# Substitutions in a minibinder against a DUF86 domain-containing protein

Our target is a DUF86 domain-containing protein from Cyanobacteriota: MTANRDLESLIDIHHYSQNAIFFVSAITKVEFVEDQKTIAAVMYAIAVMGEATKRLSKEFREQHSYLSWKELAGLRDRLVHDYKNIDLDILWDVVSVEIPALLVSLEPLLPKQNE

We start from this minibinder: SKAEEFLKMSQEDKVKMKFKKSKRFHKKNISDEQLKEIIERVKENPKLLEIYVQQFAKYLKDKE

Modelled complex:
């Protein structure tokens, strides 16, 4: 059932990408770095995106190799130093630039909406 | 400002500019064909375009 699992994983990656962006949409970087609740919510979204990426088939990843699936799968771990410290400058750049760019790259891979 | 200049760009140029700044998840330069498909799908989803544009404009302001 590889095709169905790949689609489910893409939907999760797309959904949690949107969540991460929405969580920070109304705040500045200064507010973000002092907001433990929002930081935790963004990190959770990133963790889910990474786990969903790991479920993608090898065939799917090869078909869309312009995306760095390895980077996405390991993103949460790359943001954490010393098991508990988060690089907040990198996290802010990720949620402000990298995740929005990923979100738009995912659009052609999803079924078109009839809305 | 850079944010104001960005907000005045065409939809196509806004997408292109964001990809110039985003290298983490893209192994190499996106082909013109892939970029065209992305732009087409973004135009069909106004909510996505709004999110993309506002978040990047905010990022540009924070860098000033």
């Amino acid at each position: 059932m590889t095709a169905n699992r790949d689609l489910e994983s893409l939907i999760d990656i797309h959904h949690y990408s949107q969540n991460a962006i929405f969580f920070v949409s109304a705040i500045t970087k200064v507010e973000f770095v002092e907001d433990q609740k929002t930081i935790a919510a963004v990190m959770y979204a990133i963790a889910v995106m990474g786990e969903a990426t790991k479920r993608l088939s090898k065939e799917f990843r090869e078909q869309h190799s312009y995306l760095s699936w390895k980077e996405l799968a390991g993103l949460r771990d790359r943001l954490v130093h010393d098991y508990k410290n988060i690089d907040l400058d990198i996290l802010w750049d990720v949620v402000s630039v990298e995740i929005p760019a990923l979100l738009v790259s995912l659009e052609p891979l999803l079924p078109k909406q009839n809305e | 400002s850079k944010a104001e200049e960005f907000l005045k760009m065409s939809q196509e140029d806004k997408v292109k500019m964001k990809f110039k700044k985003s290298k983490r998840f893209h192994k190499k330069n996106i082909s013109d064909e892939q970029l065209k498909e992305i732009i087409e799908r973004v135009k069909e989803n106004p909510k996505l375009l709004e999110i993309y544009v506002q978040q990047f404009a905010k990022y540009l302001k924070d860098k000033e």

Every structure and binding effect here is predicted, and none has been measured.

## Lys27Pro and Leu48Ser

We begin with Lys27Pro and Leu48Ser, which are predicted to destabilize the complex. In the binder's loop, Lys27 makes a backbone hydrogen bond with target Tyr66, while Leu48, in helix 4, rests against target Leu103, Val104 and Glu107. The variant cannot be placed reliably, so its contacts are unknown. We keep the starting design.

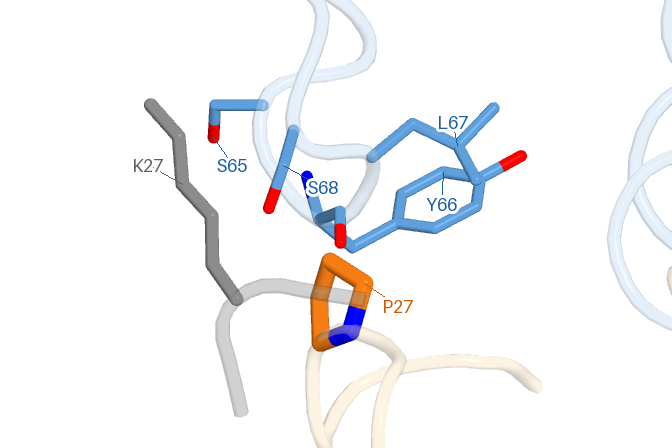
Lys27Pro is overlaid on the earlier pose near target Tyr66 and Ser68, with the old side chain gray, the new one orange and target residues blue. Dashes in these pictures mark polar contacts in a single prediction; the discussion ignores those that don't recur across predictions.

## Ile30Pro and Phe56Tyr

With Ile30Pro and Phe56Tyr, predicted affinity rises, and we keep both. Loop residue Ile30 has no stable partner, but proline meets target Tyr66, as binder His26 and Lys28 now do. Perhaps proline's rigidity helps shape the loop. In helix 4, either ring at position 56 lies against target Val97.

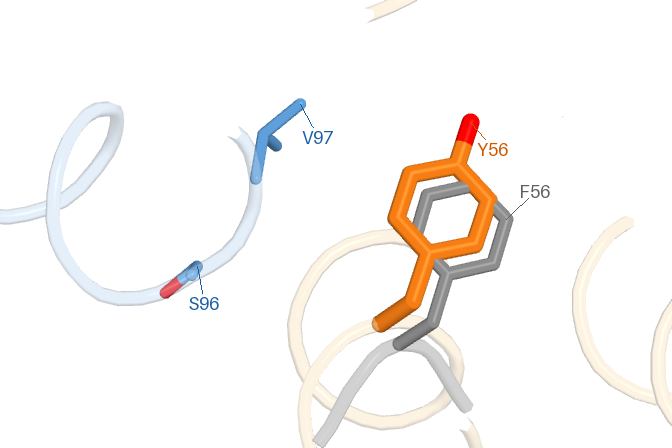
Phe56Tyr is shown beside target Ser96 and Val97.

## His26Leu and Lys58Glu

Next, His26Leu and Lys58Glu are predicted to diminish binding, so we drop them. In the loop, leucine retains contact with target Leu67 but loses histidine's hydrogen bond to target Ser105. In helix 4, Lys58 donates hydrogen bonds to the target backbone at Val24, Ser25 and Ile27, which glutamate cannot do. Either loss could matter.

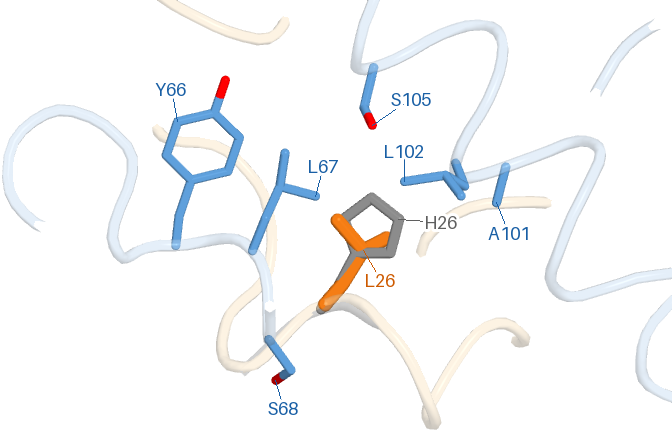
His26Leu appears with target Tyr66, Leu67, Ala101 and Ser105.

## Arg24Leu and Lys27Pro

The loop pair Arg24Leu and Lys27Pro is predicted to be damaging and is set aside. Position 24 trades target Val94 for Glu71 and loses its backbone hydrogen bond to target Glu98. Pro27 gives up lysine's backbone bond with target Tyr66 and finds no lasting partner.

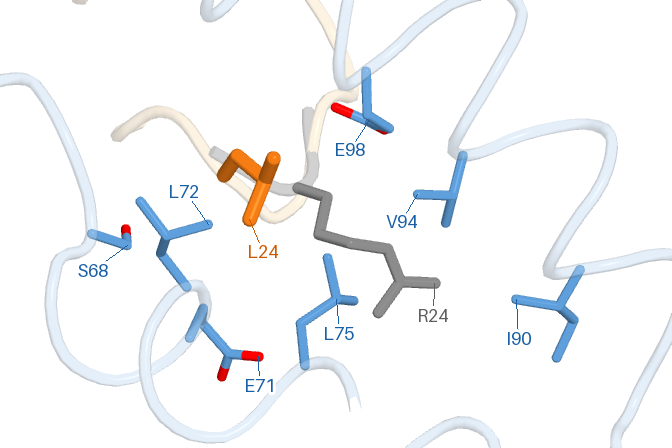
Arg24Leu is drawn with target Glu71, Val94 and Glu98.

## His26Asn and Tyr56Phe

When His26Asn accompanies the reversion Tyr56Phe, predicted affinity falls, and we keep neither. Asparagine is polar, yet it only grazes the target patch around Leu67 and Ser105 where histidine nestles and hydrogen-bonds. Position 56 still touches target Val97, so the lost histidine seems the likelier cause.

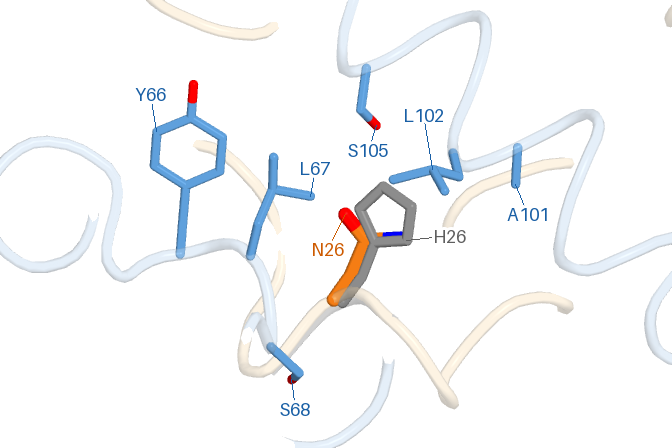
His26Asn is shown near target Tyr66, Leu67 and Ser105.

## Arg24Leu and Asp62Glu

Arg24Leu returns with Asp62Glu, a pairing predicted to boost binding, and this becomes the best design so far. Here Leu24 contacts target Glu71 while preserving the backbone bond to target Glu98. In helix 4, Asp62 simply touches target Lys29; glutamate hydrogen-bonds to that residue's backbone and to target Trp92, plausibly through its longer reach. Binder Lys18 also shifts, bonding to target Ala101 and Ser105.

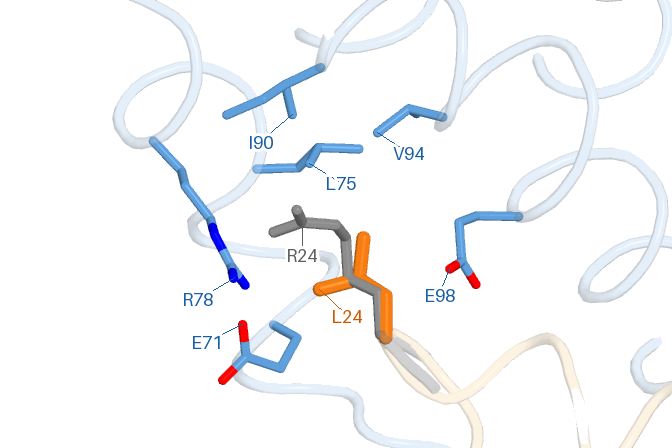
Arg24Leu appears beside target Glu71, Arg78, Val94 and Glu98.

## Leu24Phe and Phe25Tyr

Leu24Phe and Phe25Tyr are predicted to destabilize the complex severely, and we discard them. Phe24 exchanges target Glu71 for Val94. Next along the loop, Phe25 sits among the target's hydrophobic Leu72, Leu75, Ile99 and Leu102, whereas tyrosine leaves these for Leu67. Its hydroxyl may be poorly suited to that greasy pocket.

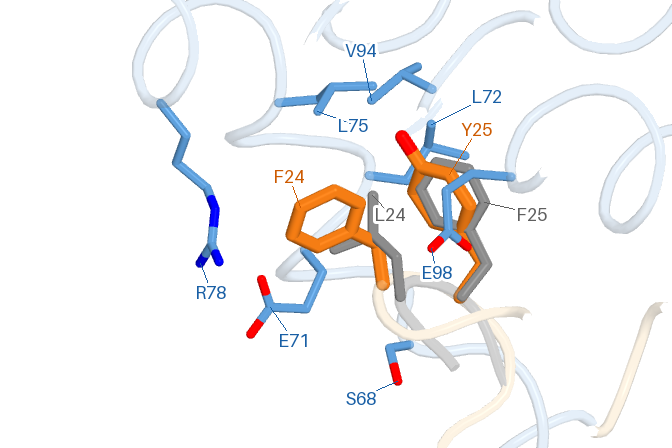
Phe25Tyr and Leu24Phe are shown with target Leu72, Leu75, Val94 and Glu98.

## Val42Leu and Glu62Met

With Val42Leu and Glu62Met, predicted affinity falls sharply, so neither stays. In helix 3, leucine makes fuller contact with target Val104 than valine does. Met62, however, leans on target Thr28 and forfeits glutamate's hydrogen bonds to target Lys29 and Trp92, suggesting that this site favors a good hydrogen-bond acceptor.

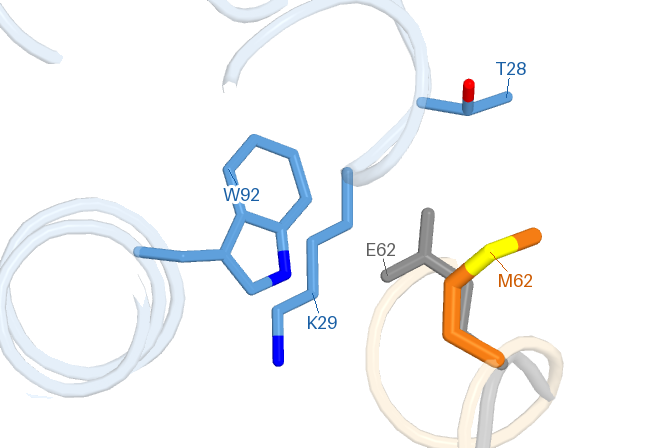
Glu62Met is drawn beside target Thr28, Lys29 and Trp92.

## Gln34Trp and Glu44Gln

In helix 3, Gln34Trp and Glu44Gln are predicted to be highly damaging, and we leave them behind. Tryptophan keeps glutamine's contact with target Tyr66 and adds Ser105 and Pro108. Neutral Gln44 loses the salt bridge to target Lys112, and the binder's loop loses hydrogen bonds to target Ser68. The added packing apparently cannot compensate.

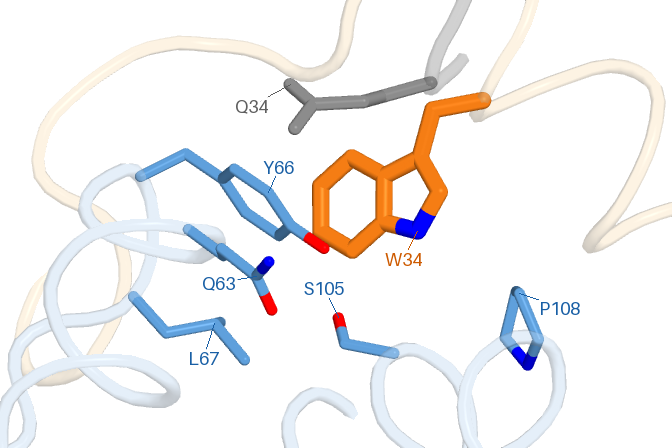
Gln34Trp appears with target Tyr66, Ser105 and Pro108.

## Lys21Phe and Leu24Arg

Lys21Phe and the reversion Leu24Arg are predicted to diminish binding greatly and are dropped. Position 21, in helix 2, only skims target Val97 and Glu98 either way. Arg24 moves from target Glu71 back to Val94, and neighboring loop contacts rearrange. These shifts do not readily explain so large an effect.

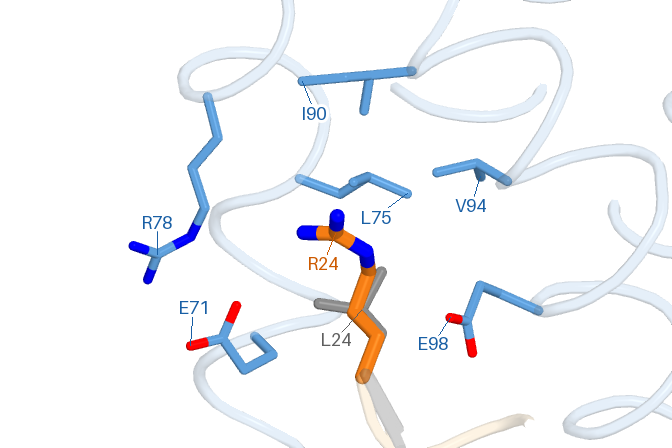
Leu24Arg is shown near target Glu71, Arg78, Val94 and Glu98.

## Leu24Ser and His26Val

Now take Leu24Ser with His26Val: predicted affinity falls steeply, and the best design so far stands. We are removing a leucine that rests on target Glu71 and Glu98, and a histidine that bonds to target Ser105. Smaller side chains may leave the loop poorly anchored, but there is no dependable bound structure to check.

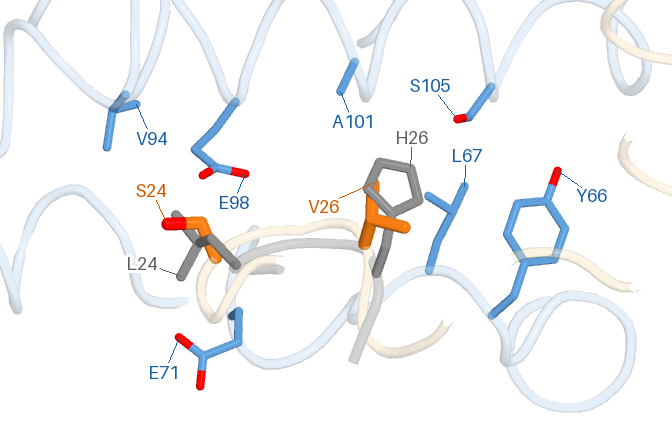
His26Val and Leu24Ser are drawn with target Leu67, Glu71, Glu98 and Ser105.

## Phe19Val and Ile38Thr

Together, Phe19Val and Ile38Thr are predicted to destabilize the complex, so we retain neither. Shrinking position 19, in helix 2, removes its contact with target Tyr66. In helix 3, Thr38 keeps target Pro108 and adds Val104, although its hydroxyl may suit those nonpolar neighbors less well.

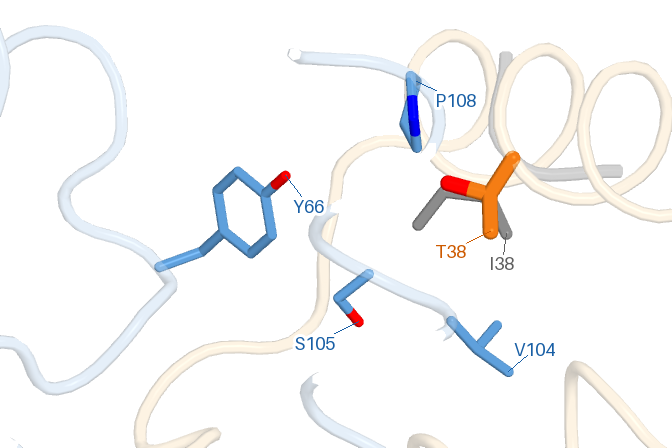
Ile38Thr appears beside target Val104, Ser105 and Pro108.

## Arg41Glu and Val42Tyr

Arg41Glu and Val42Tyr, both in helix 3, are predicted to be very damaging and are discarded. Arg41 hydrogen-bonds to the target backbone at Glu107 and Leu110 and forms a salt bridge with that same Glu107. Glutamate could be repelled there, and tyrosine could crowd target Val104, but the variant's placement is too uncertain to tell.

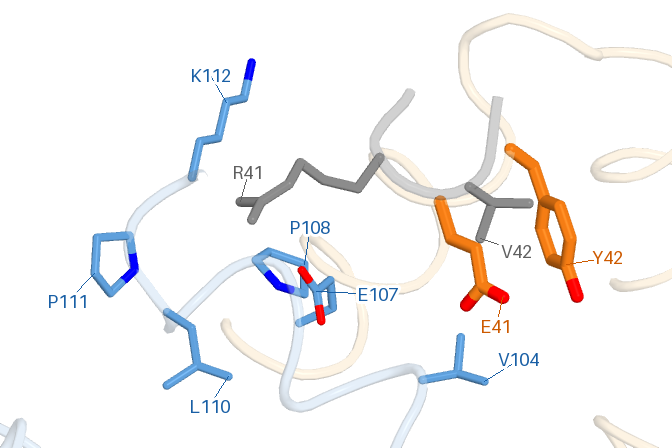
Arg41Glu and Val42Tyr are overlaid on the earlier pose near target Val104, Glu107 and Leu110.

## Lys18Met and Lys27Pro

Combining Lys18Met with Lys27Pro is predicted to stabilize the complex, and both go forward. In helix 2, methionine exchanges lysine's hydrogen bonds for nonpolar contact with target Pro100, while binder Val15 and Phe19 settle onto target Val104. Pro27 rests on target Ser68, giving up a salt bridge with target Glu71 but removing a positive charge near target Arg78. Given the earlier Pro27 variants, proline's effect may depend on its surroundings, or methionine may supply the gain.

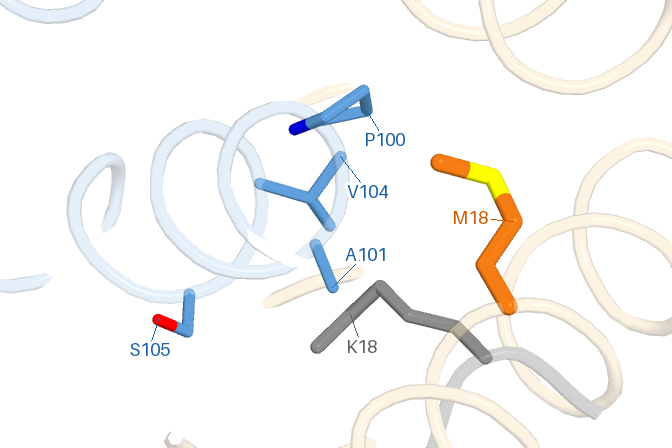
Lys18Met is shown with target Pro100, Ala101, Val104 and Ser105.

## Pro27Val and Lys28Gln

For Pro27Val with Lys28Gln, predicted affinity falls, and we keep the previous loop. Valine restores the backbone bond with target Tyr66, and glutamine packs against that tyrosine where lysine only brushes it. These contacts do not explain the decline; losing proline's rigidity might contribute.

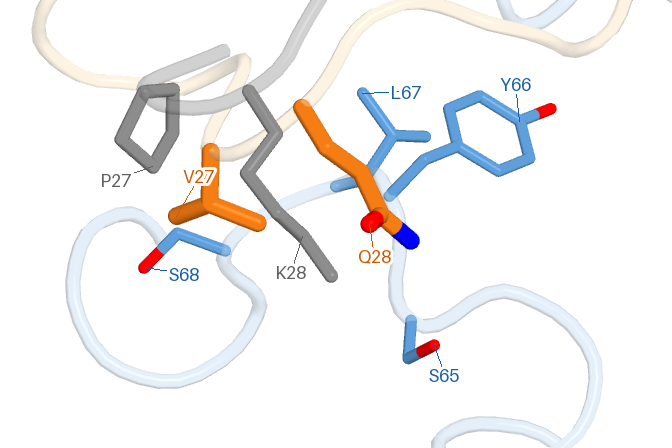
Pro27Val and Lys28Gln appear near target Ser65, Tyr66 and Ser68.

## Phe25Val and Lys58Gln

Phe25Val and Lys58Gln are predicted to diminish binding and are set aside. Valine preserves position 25's backbone bonds but seems too short to reach target Leu72, Leu75 and Leu102. Gln58 loses lysine's bonds to the target backbone at Val24, Ser25 and Ile27, where a positive charge probably suits the carbonyl oxygens.

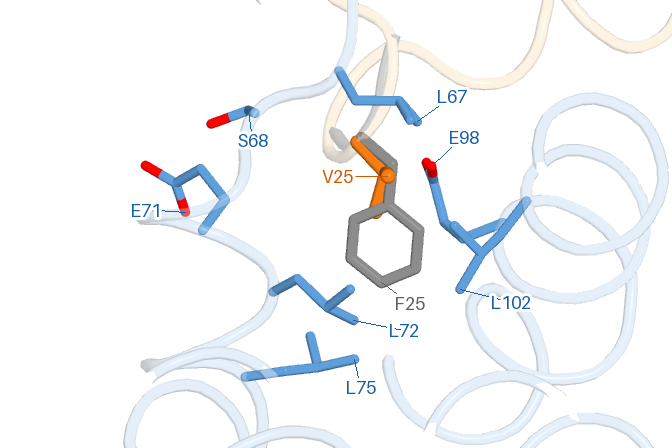
Phe25Val is drawn with target Leu72, Leu75, Glu98 and Leu102.

## Leu48Asp

On its own, Leu48Asp is predicted to be advantageous, and we adopt it. By now Leu48 only brushes target Gln18, whereas aspartate hydrogen-bonds to it. Binder Arg41 and Asn45 also gain hydrogen bonds, to target Pro108 and Glu107 respectively. These gains seem to outweigh placing a negative charge near target Glu107.

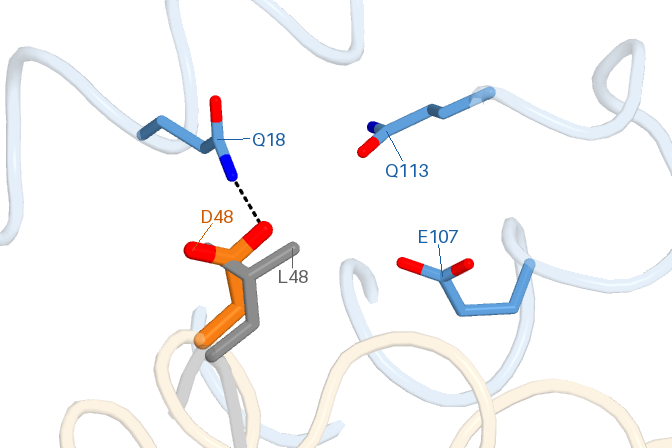
Leu48Asp is shown beside target Gln18 and Glu107.

## Phe19Leu and Phe25Leu

Phe19Leu and Phe25Leu are predicted to boost binding, so both stay. Leu19 holds on to target Ala101 and Val104 but releases Ser105. Leu25 keeps its backbone bonds and, unlike valine, reaches target Leu72 and Leu102, though it loses Leu75. Leucine may fit more comfortably, but the contacts alone do not account for the gain.

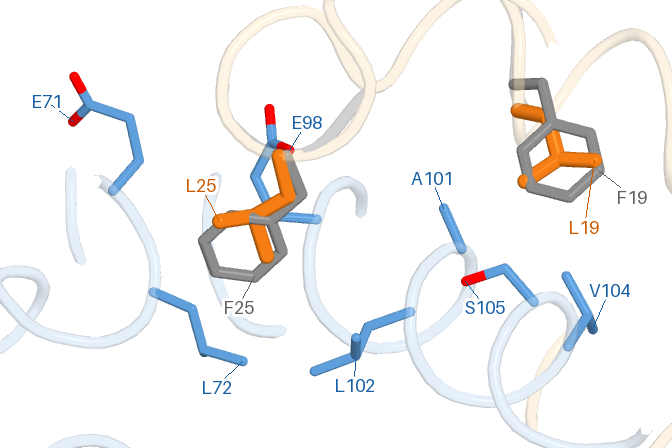
Phe25Leu and Phe19Leu appear with target Leu72, Ala101, Leu102 and Val104.

## The accumulated substitutions

The best design overall carries Lys18Met, Phe19Leu, Arg24Leu, Phe25Leu, Lys27Pro, Ile30Pro, Leu48Asp, Phe56Tyr and Asp62Glu. Its predicted affinity is far above that of the starting design, and its interface is modelled with confidence.

Here is its sequence: SKAEEFLKMSQEDKVKMMLKKSKLLHPKNPSDEQLKEIIERVKENPKDLEIYVQQYAKYLKEKE

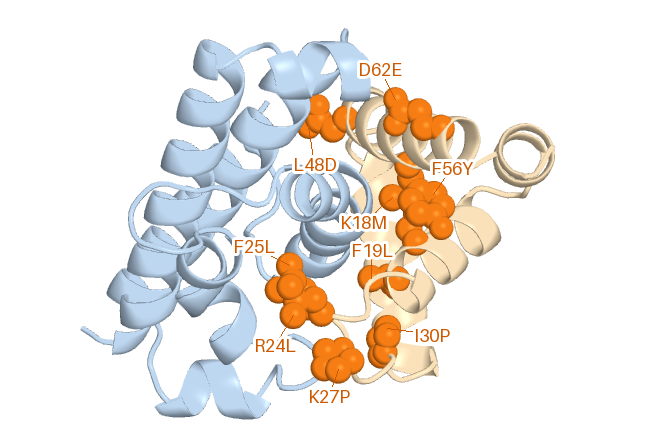
The whole final complex has the target in pale blue, the binder in pale orange and the substituted side chains as orange spheres.

So what does this target want? Most substitutions come in pairs, so individual preferences remain inferences. In the binder's loop, the predictions favor backbone hydrogen bonds to target Ser68 and Glu98, leucine at 24, a nonpolar side chain at 25 long enough to reach the target's leucines, and histidine at 26 bonding to target Ser105. They also favor proline at 30 and, alongside Met18, at 27.

On the binder's helices, they favor nonpolar side chains at 18, 19 and 38 against the target stretch from Pro100 to Pro108. Around these sit polar anchors: Arg41 facing target Glu107, Glu44 facing target Lys112, Asp48 facing target Gln18, Lys58 facing the target backbone around Ser25, and Glu62 facing target Lys29 and Trp92.

The predictions argue against tyrosine or valine at binder position 25, replacing His26, and removing or reversing the charges at 41, 44, 58 and 62, even when a companion substitution adds packing.